User: Which surface does this minibinder cover on its target, a Rhodococcus protein of the polyketide cyclase / dehydrase and lipid transport family?

Target: MALSVSGEFEIEAPQDQVMAALADVERIPEWSAVHKKVVVESRFDDGRPRTVRMTLAVLGVADTQLAEHKWLGDEQMSWTLLESEKQKCQEGEYRLTPTARGTSVHLTMSVEPKVWVPKSVLRQGQKQAVRLIRKGFTKFVLENYV

Starting binder: QDFDQANEEDVERFFALEDPEFTFIVFWANLYTGGEPDEFYRKLVRVLGHRRVARRILDEMLEFAAAPEADVHEEDGLRITVEEN

Reply: It covers a hydrophobic patch, a long helix rich in arginine and lysine, and the edge of a neighboring strand. The binder's second helix lies on the patch, and its second strand pairs with that edge. All structures and binding effects here are computed, with no binder made or assayed. Each round starts from the best design so far, the parent.

User: What comes of Tyr32Trp with Val82Arg? Tyr32 touches target Val61 and Lys86, while Val82, on the pairing strand, meets target Val5, Arg123 and Lys127.

Reply: Predicted binding is weaker, and the variant cannot be placed reliably. Arginine may be repelled by the basic helix, but the two swaps are not separated.

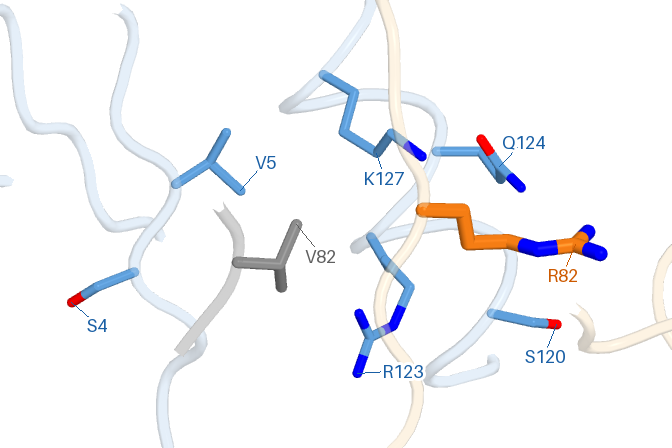
Val82Arg overlaid on the parent's pose near target Val5, Arg123 and Lys127, with the old side chain gray, the new one orange and target residues blue. Dashes in these pictures mark polar contacts in a single prediction; the text counts only contacts that most of the models share.

User: And Leu78Lys with Arg79Gln, on the same strand? Leu78 rests against target Gly7, Phe9, Arg131 and Arg134, and Arg79 pairs its backbone with target Glu8.

Reply: This pair also weakens predicted binding and leaves the pose uncertain. Lysine plausibly suits a site between a phenylalanine and two arginines poorly, though Gln79 may contribute.

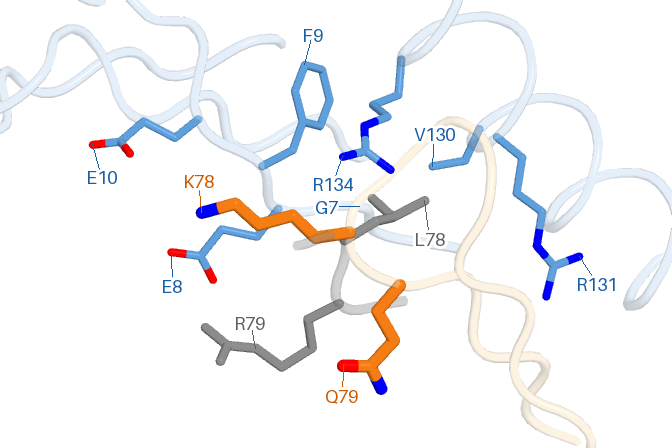
Leu78Lys and Arg79Gln overlaid on the parent's pose, near target Glu8, Phe9, Arg131 and Arg134.

User: Binder loop residue Ala70 grazes target Arg123 and Lys127. What does Ala70Glu do?

Reply: Predicted binding is stronger, so the swap is kept. Glu70 makes a backbone hydrogen bond with target Arg123, and its charge probably suits the basic surroundings. Elsewhere, binder Pro20 gains contact with target Arg131 and Leu132, and binder Glu21 forms a salt bridge with target Lys135.

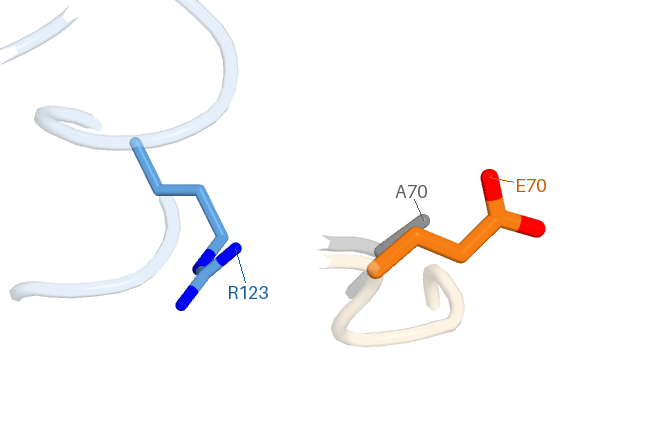
Ala70Glu beside target Arg123.

User: How about Glu83Leu, where the binder's strand pairs with target Ser4?

Reply: Binding is predicted to be much weaker. The backbone pairing survives, so local contacts do not explain the drop. This position may prefer a polar side chain.

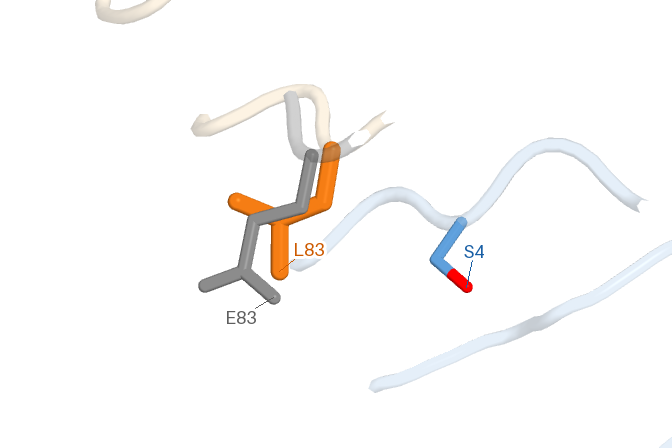
Glu83Leu beside target Ser4.

User: Asp10, in the binder's first helix, only brushes target Leu59. What about Asp10Ser?

Reply: It gives weaker predicted binding. Ser10 has no lasting target contact, and the bridge from binder Glu21 to target Lys135 disappears, so the effect may be indirect.

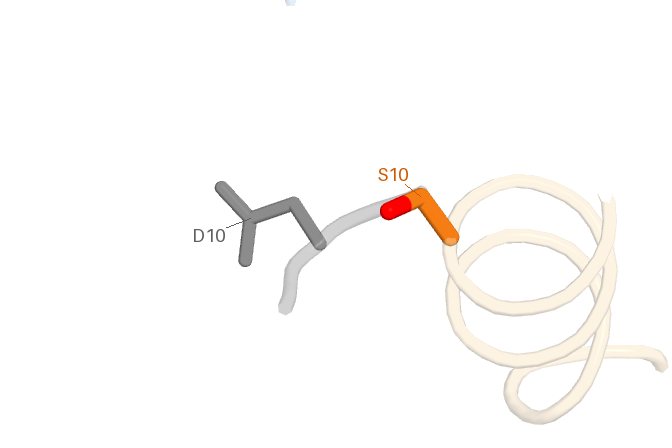
Asp10Ser with the parent overlaid on the new pose and no target residue near enough to draw.

User: What about Gln5Phe with His73Glu? Gln5, in a loop, has no regular partner, and His73, in the first strand, hydrogen-bonds to target Arg131.

Reply: Together they strengthen predicted binding, and both join the parent. Phe5 lies against target Leu59, while Glu73 forms salt bridges with target Lys127 and Arg131 as binder Glu75 releases the latter. Either the hydrophobic contact or the charge pairing could be responsible.

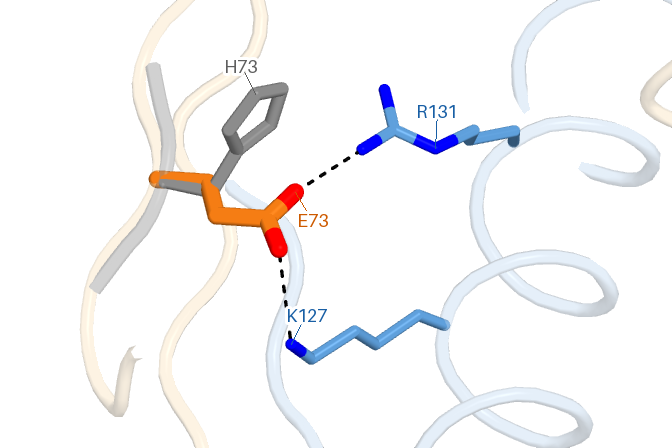
His73Glu with target Lys127 and Arg131.

User: Asn30, on the binder's second helix, leans on target Val121. How does Asn30Ala fare?

Reply: Predicted binding weakens. Alanine only skims target Val115, Val117 and Val121, and is probably too short to fill the space.

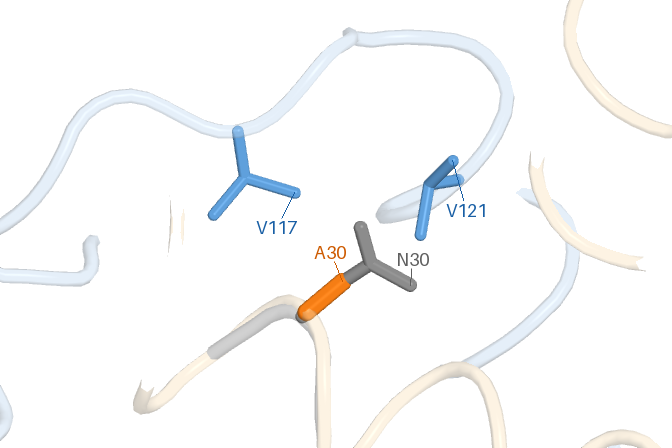
Asn30Ala near target Val117 and Val121.

User: And Thr23Gly, on the same helix? The threonine sits against target Gln128.

Reply: Predicted binding is much stronger, and this becomes the parent. Gly23 hardly reaches target Gln128, but binder Asp19 now touches and hydrogen-bonds to that glutamine, and binder Ala67 meets target Gln124. Glycine usually costs helix stability, yet here losing the side chain may let its neighbors settle closer.

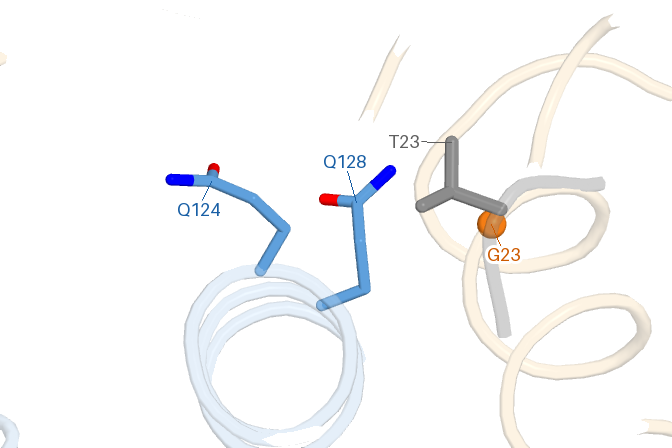
Thr23Gly with target Gln124 and Gln128.

User: What follows from Phe27His with Gly77Lys? Helical Phe27 contacts target Leu122, Gly125 and Gln126, while loop residue Gly77 lightly touches target Glu8, Phe9, Glu10 and Arg134.

Reply: Much weaker binding is predicted. His27 retains only target Gly125, and Lys77 comes near target Arg101. Lost hydrophobic packing and charge repulsion could both matter.

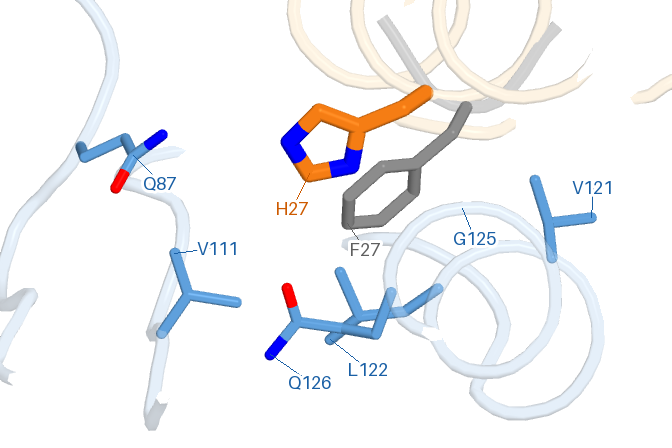
Phe27His among target Leu122, Gly125 and Gln126.

User: Ile80, on the pairing strand, lies against target Lys127 and Arg131. What does Ile80Ser do?

Reply: It makes predicted binding far weaker. Ser80 keeps only the lysine contact, and binder Glu70 and Asp71 lose their bonds to target Arg123. Isoleucine likely covers the hydrocarbon stems of those basic side chains as serine cannot.

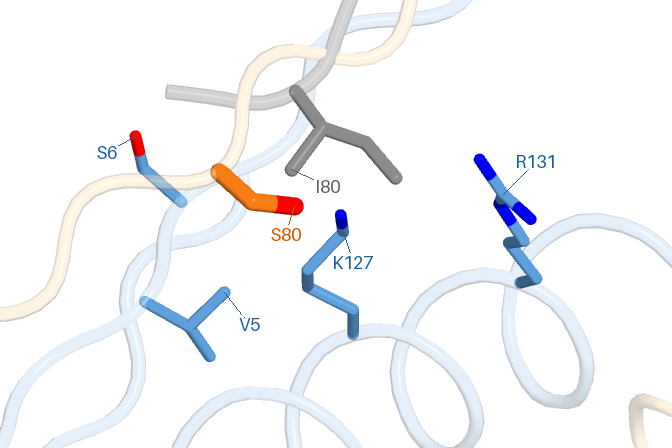
Ile80Ser with target Lys127 and Arg131.

User: And Pro20Trp? The proline, early in the second helix, touches target Arg131, Leu132 and Lys135.

Reply: Predicted binding is much weaker. Tryptophan contacts only the leucine, and binder Asp19 loses target Gln128. The large ring may prevent a close fit.

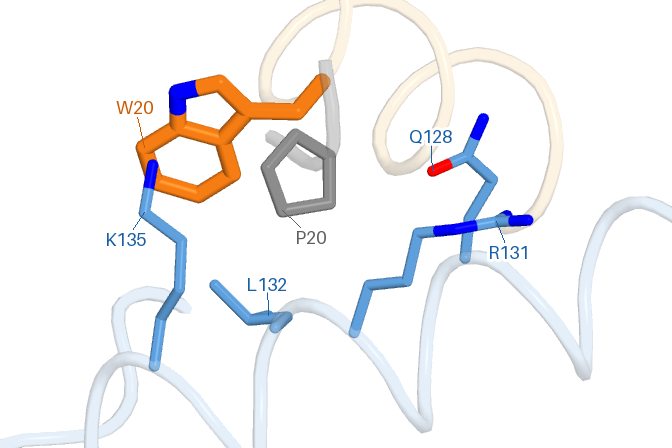
Pro20Trp near target Gln128, Arg131, Leu132 and Lys135.

User: What about Gly23Asp with Tyr32Phe? Gly23 scarcely meets target Gln128, and Tyr32 rests on target Val61 and Lys86.

Reply: The prediction is far weaker binding. Asp23 presses on target Gln128, which binder Asp19 releases, while Phe32 adds contacts including target Val58 and Asp63. Crowding at position 23 is plausible, but this round alone cannot assign the loss.

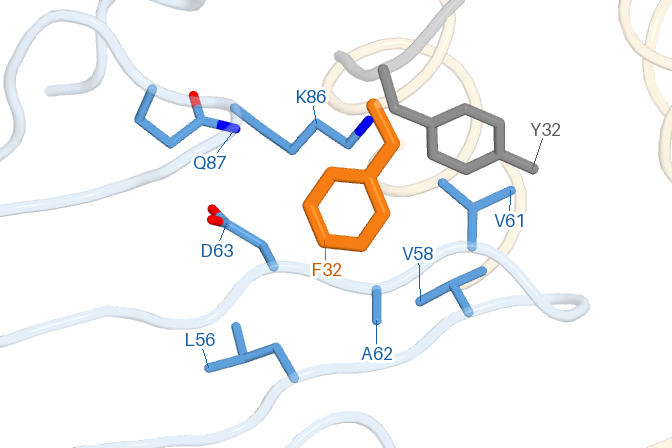
Tyr32Phe among target Val58, Val61, Asp63 and Lys86.

User: How do Leu48Lys and Glu84Arg fare together? Leu48, in the third helix, grazes target Leu59, and strand residue Glu84 forms salt bridges with target Lys119 and Arg123.

Reply: Predicted binding weakens sharply. Neither new residue holds a target contact. Reversing a charge beside two basic residues is a likely cause, though Lys48 may add to it.

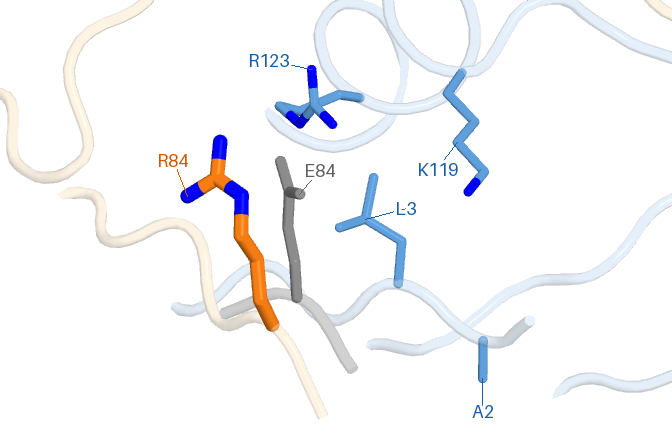
Glu84Arg near target Lys119 and Arg123.

User: And Phe24Tyr with Asn85Ile? Helical Phe24 sits on target Val34, Ala129 and Leu132, and terminal Asn85 hydrogen-bonds to the backbones of target Met1 and Ala2.

Reply: Binding is predicted to be weaker. Tyr24 keeps the same partners, while Ile85 keeps only the bond to target Ala2. The cost could come from the lost bond or from a hydroxyl in nonpolar surroundings.

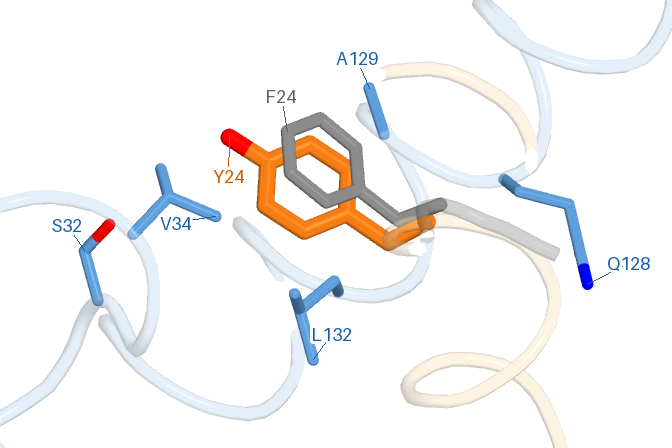
Phe24Tyr with target Val34, Ala129 and Leu132.

User: Trp28, on the second helix, contacts target Leu56, Val58 and Asp63, and hydrogen-bonds to that valine's backbone. What about Trp28Leu?

Reply: Predicted binding is about the same, so the parent stays. Leucine lacks the hydrogen bond but nestles against target Val34 and Val58, suggesting that a smaller hydrophobic group suffices.

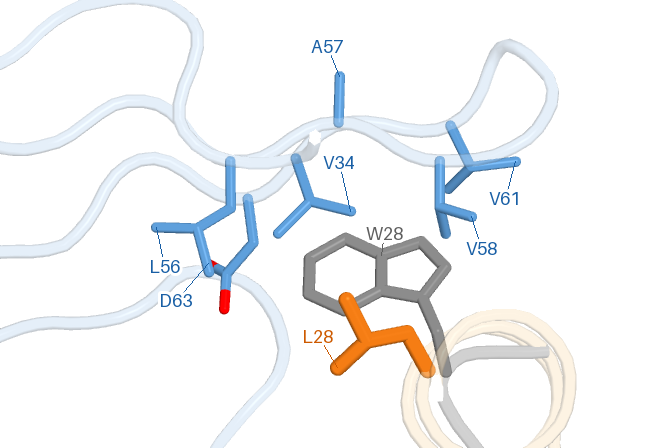
Trp28Leu near target Val34, Leu56, Val58 and Asp63.

User: What does Tyr32Phe do alone, where tyrosine meets target Val61 and Lys86?

Reply: It leaves predicted binding essentially unchanged and is not kept. Phe32 retains both partners and adds target Leu59. The hydroxyl seems dispensable, which points to Gly23Asp as the likely problem in the earlier pair.

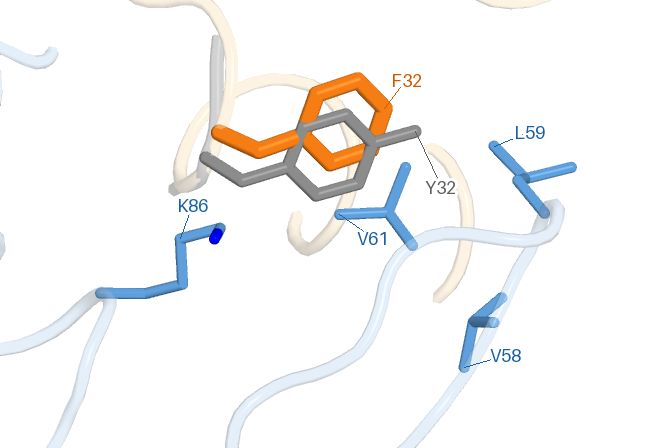
Tyr32Phe with target Leu59, Val61 and Lys86.

User: Phe64, in the binder's fourth helix, covers target Val121 and Gln124. How about Phe64Leu?

Reply: Weaker binding is predicted. Leucine touches only the glutamine, perhaps because it lacks the ring's reach.

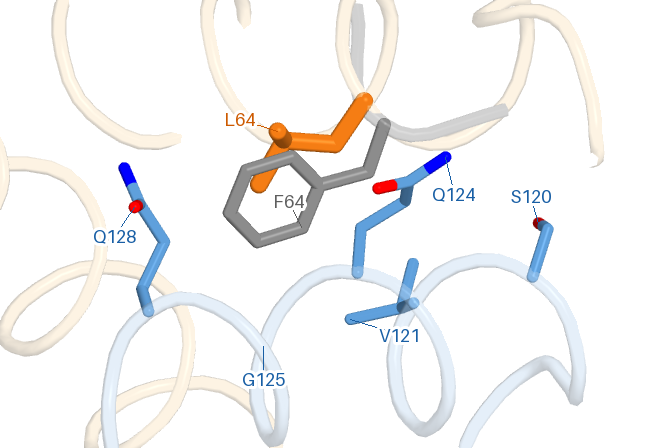
Phe64Leu near target Val121 and Gln124.

User: And Glu83Lys, at the strand position paired with target Ser4?

Reply: Predicted binding holds roughly level, and the parent is retained. The backbone pairing persists. Since either charge is tolerated while leucine fares poorly, polarity may matter more than sign.

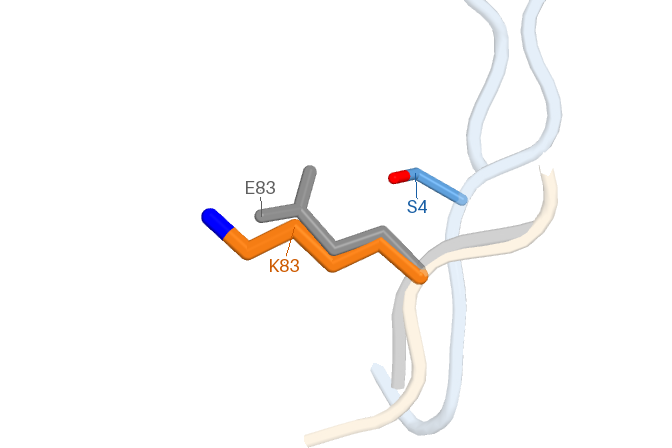
Glu83Lys beside target Ser4.

User: Which design comes out best overall?

Reply: The one carrying Gln5Phe, Thr23Gly, Ala70Glu and His73Glu. Its predicted binding is much stronger than the starting design's, and its interface is modelled with confidence.

Final binder: QDFDFANEEDVERFFALEDPEFGFIVFWANLYTGGEPDEFYRKLVRVLGHRRVARRILDEMLEFAAAPEEDVEEEDGLRITVEEN

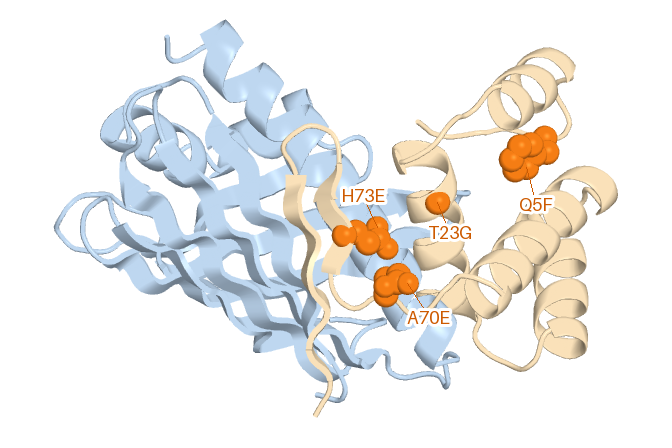
The final complex, with the target pale blue, the binder pale orange and side chains that differ from the start as orange spheres.

User: What does this target want from a binder?

Reply: The predictions favor a closely fitting helix with a hydrophobic face: binder Phe24 on target Val34 and Leu132, and binder Phe27 on target Leu122 and Gly125. On that helix they prefer compact Pro20, no side chain at 23 and asparagine over alanine at 30, with binder Phe64 covering target Val121 alongside.

They also favor a strand paired with target Ser4, Ser6 and Glu8, carrying nonpolar side chains at binder positions 78, 80 and 82. Acidic binder residues at 70, 71, 73 and 84 complement target Lys119, Arg123, Lys127 and Arg131. Some of these preferences rest only on contacts or paired swaps and are less certain.

The binder has some freedom, accepting tryptophan or leucine at 28, tyrosine or phenylalanine at 32, and either charge at 83. The predictions discourage positive charge facing the basic helix, added bulk at 20 or 23, polar replacements at the hydrophobic contacts, leucine at 83 and serine at 10.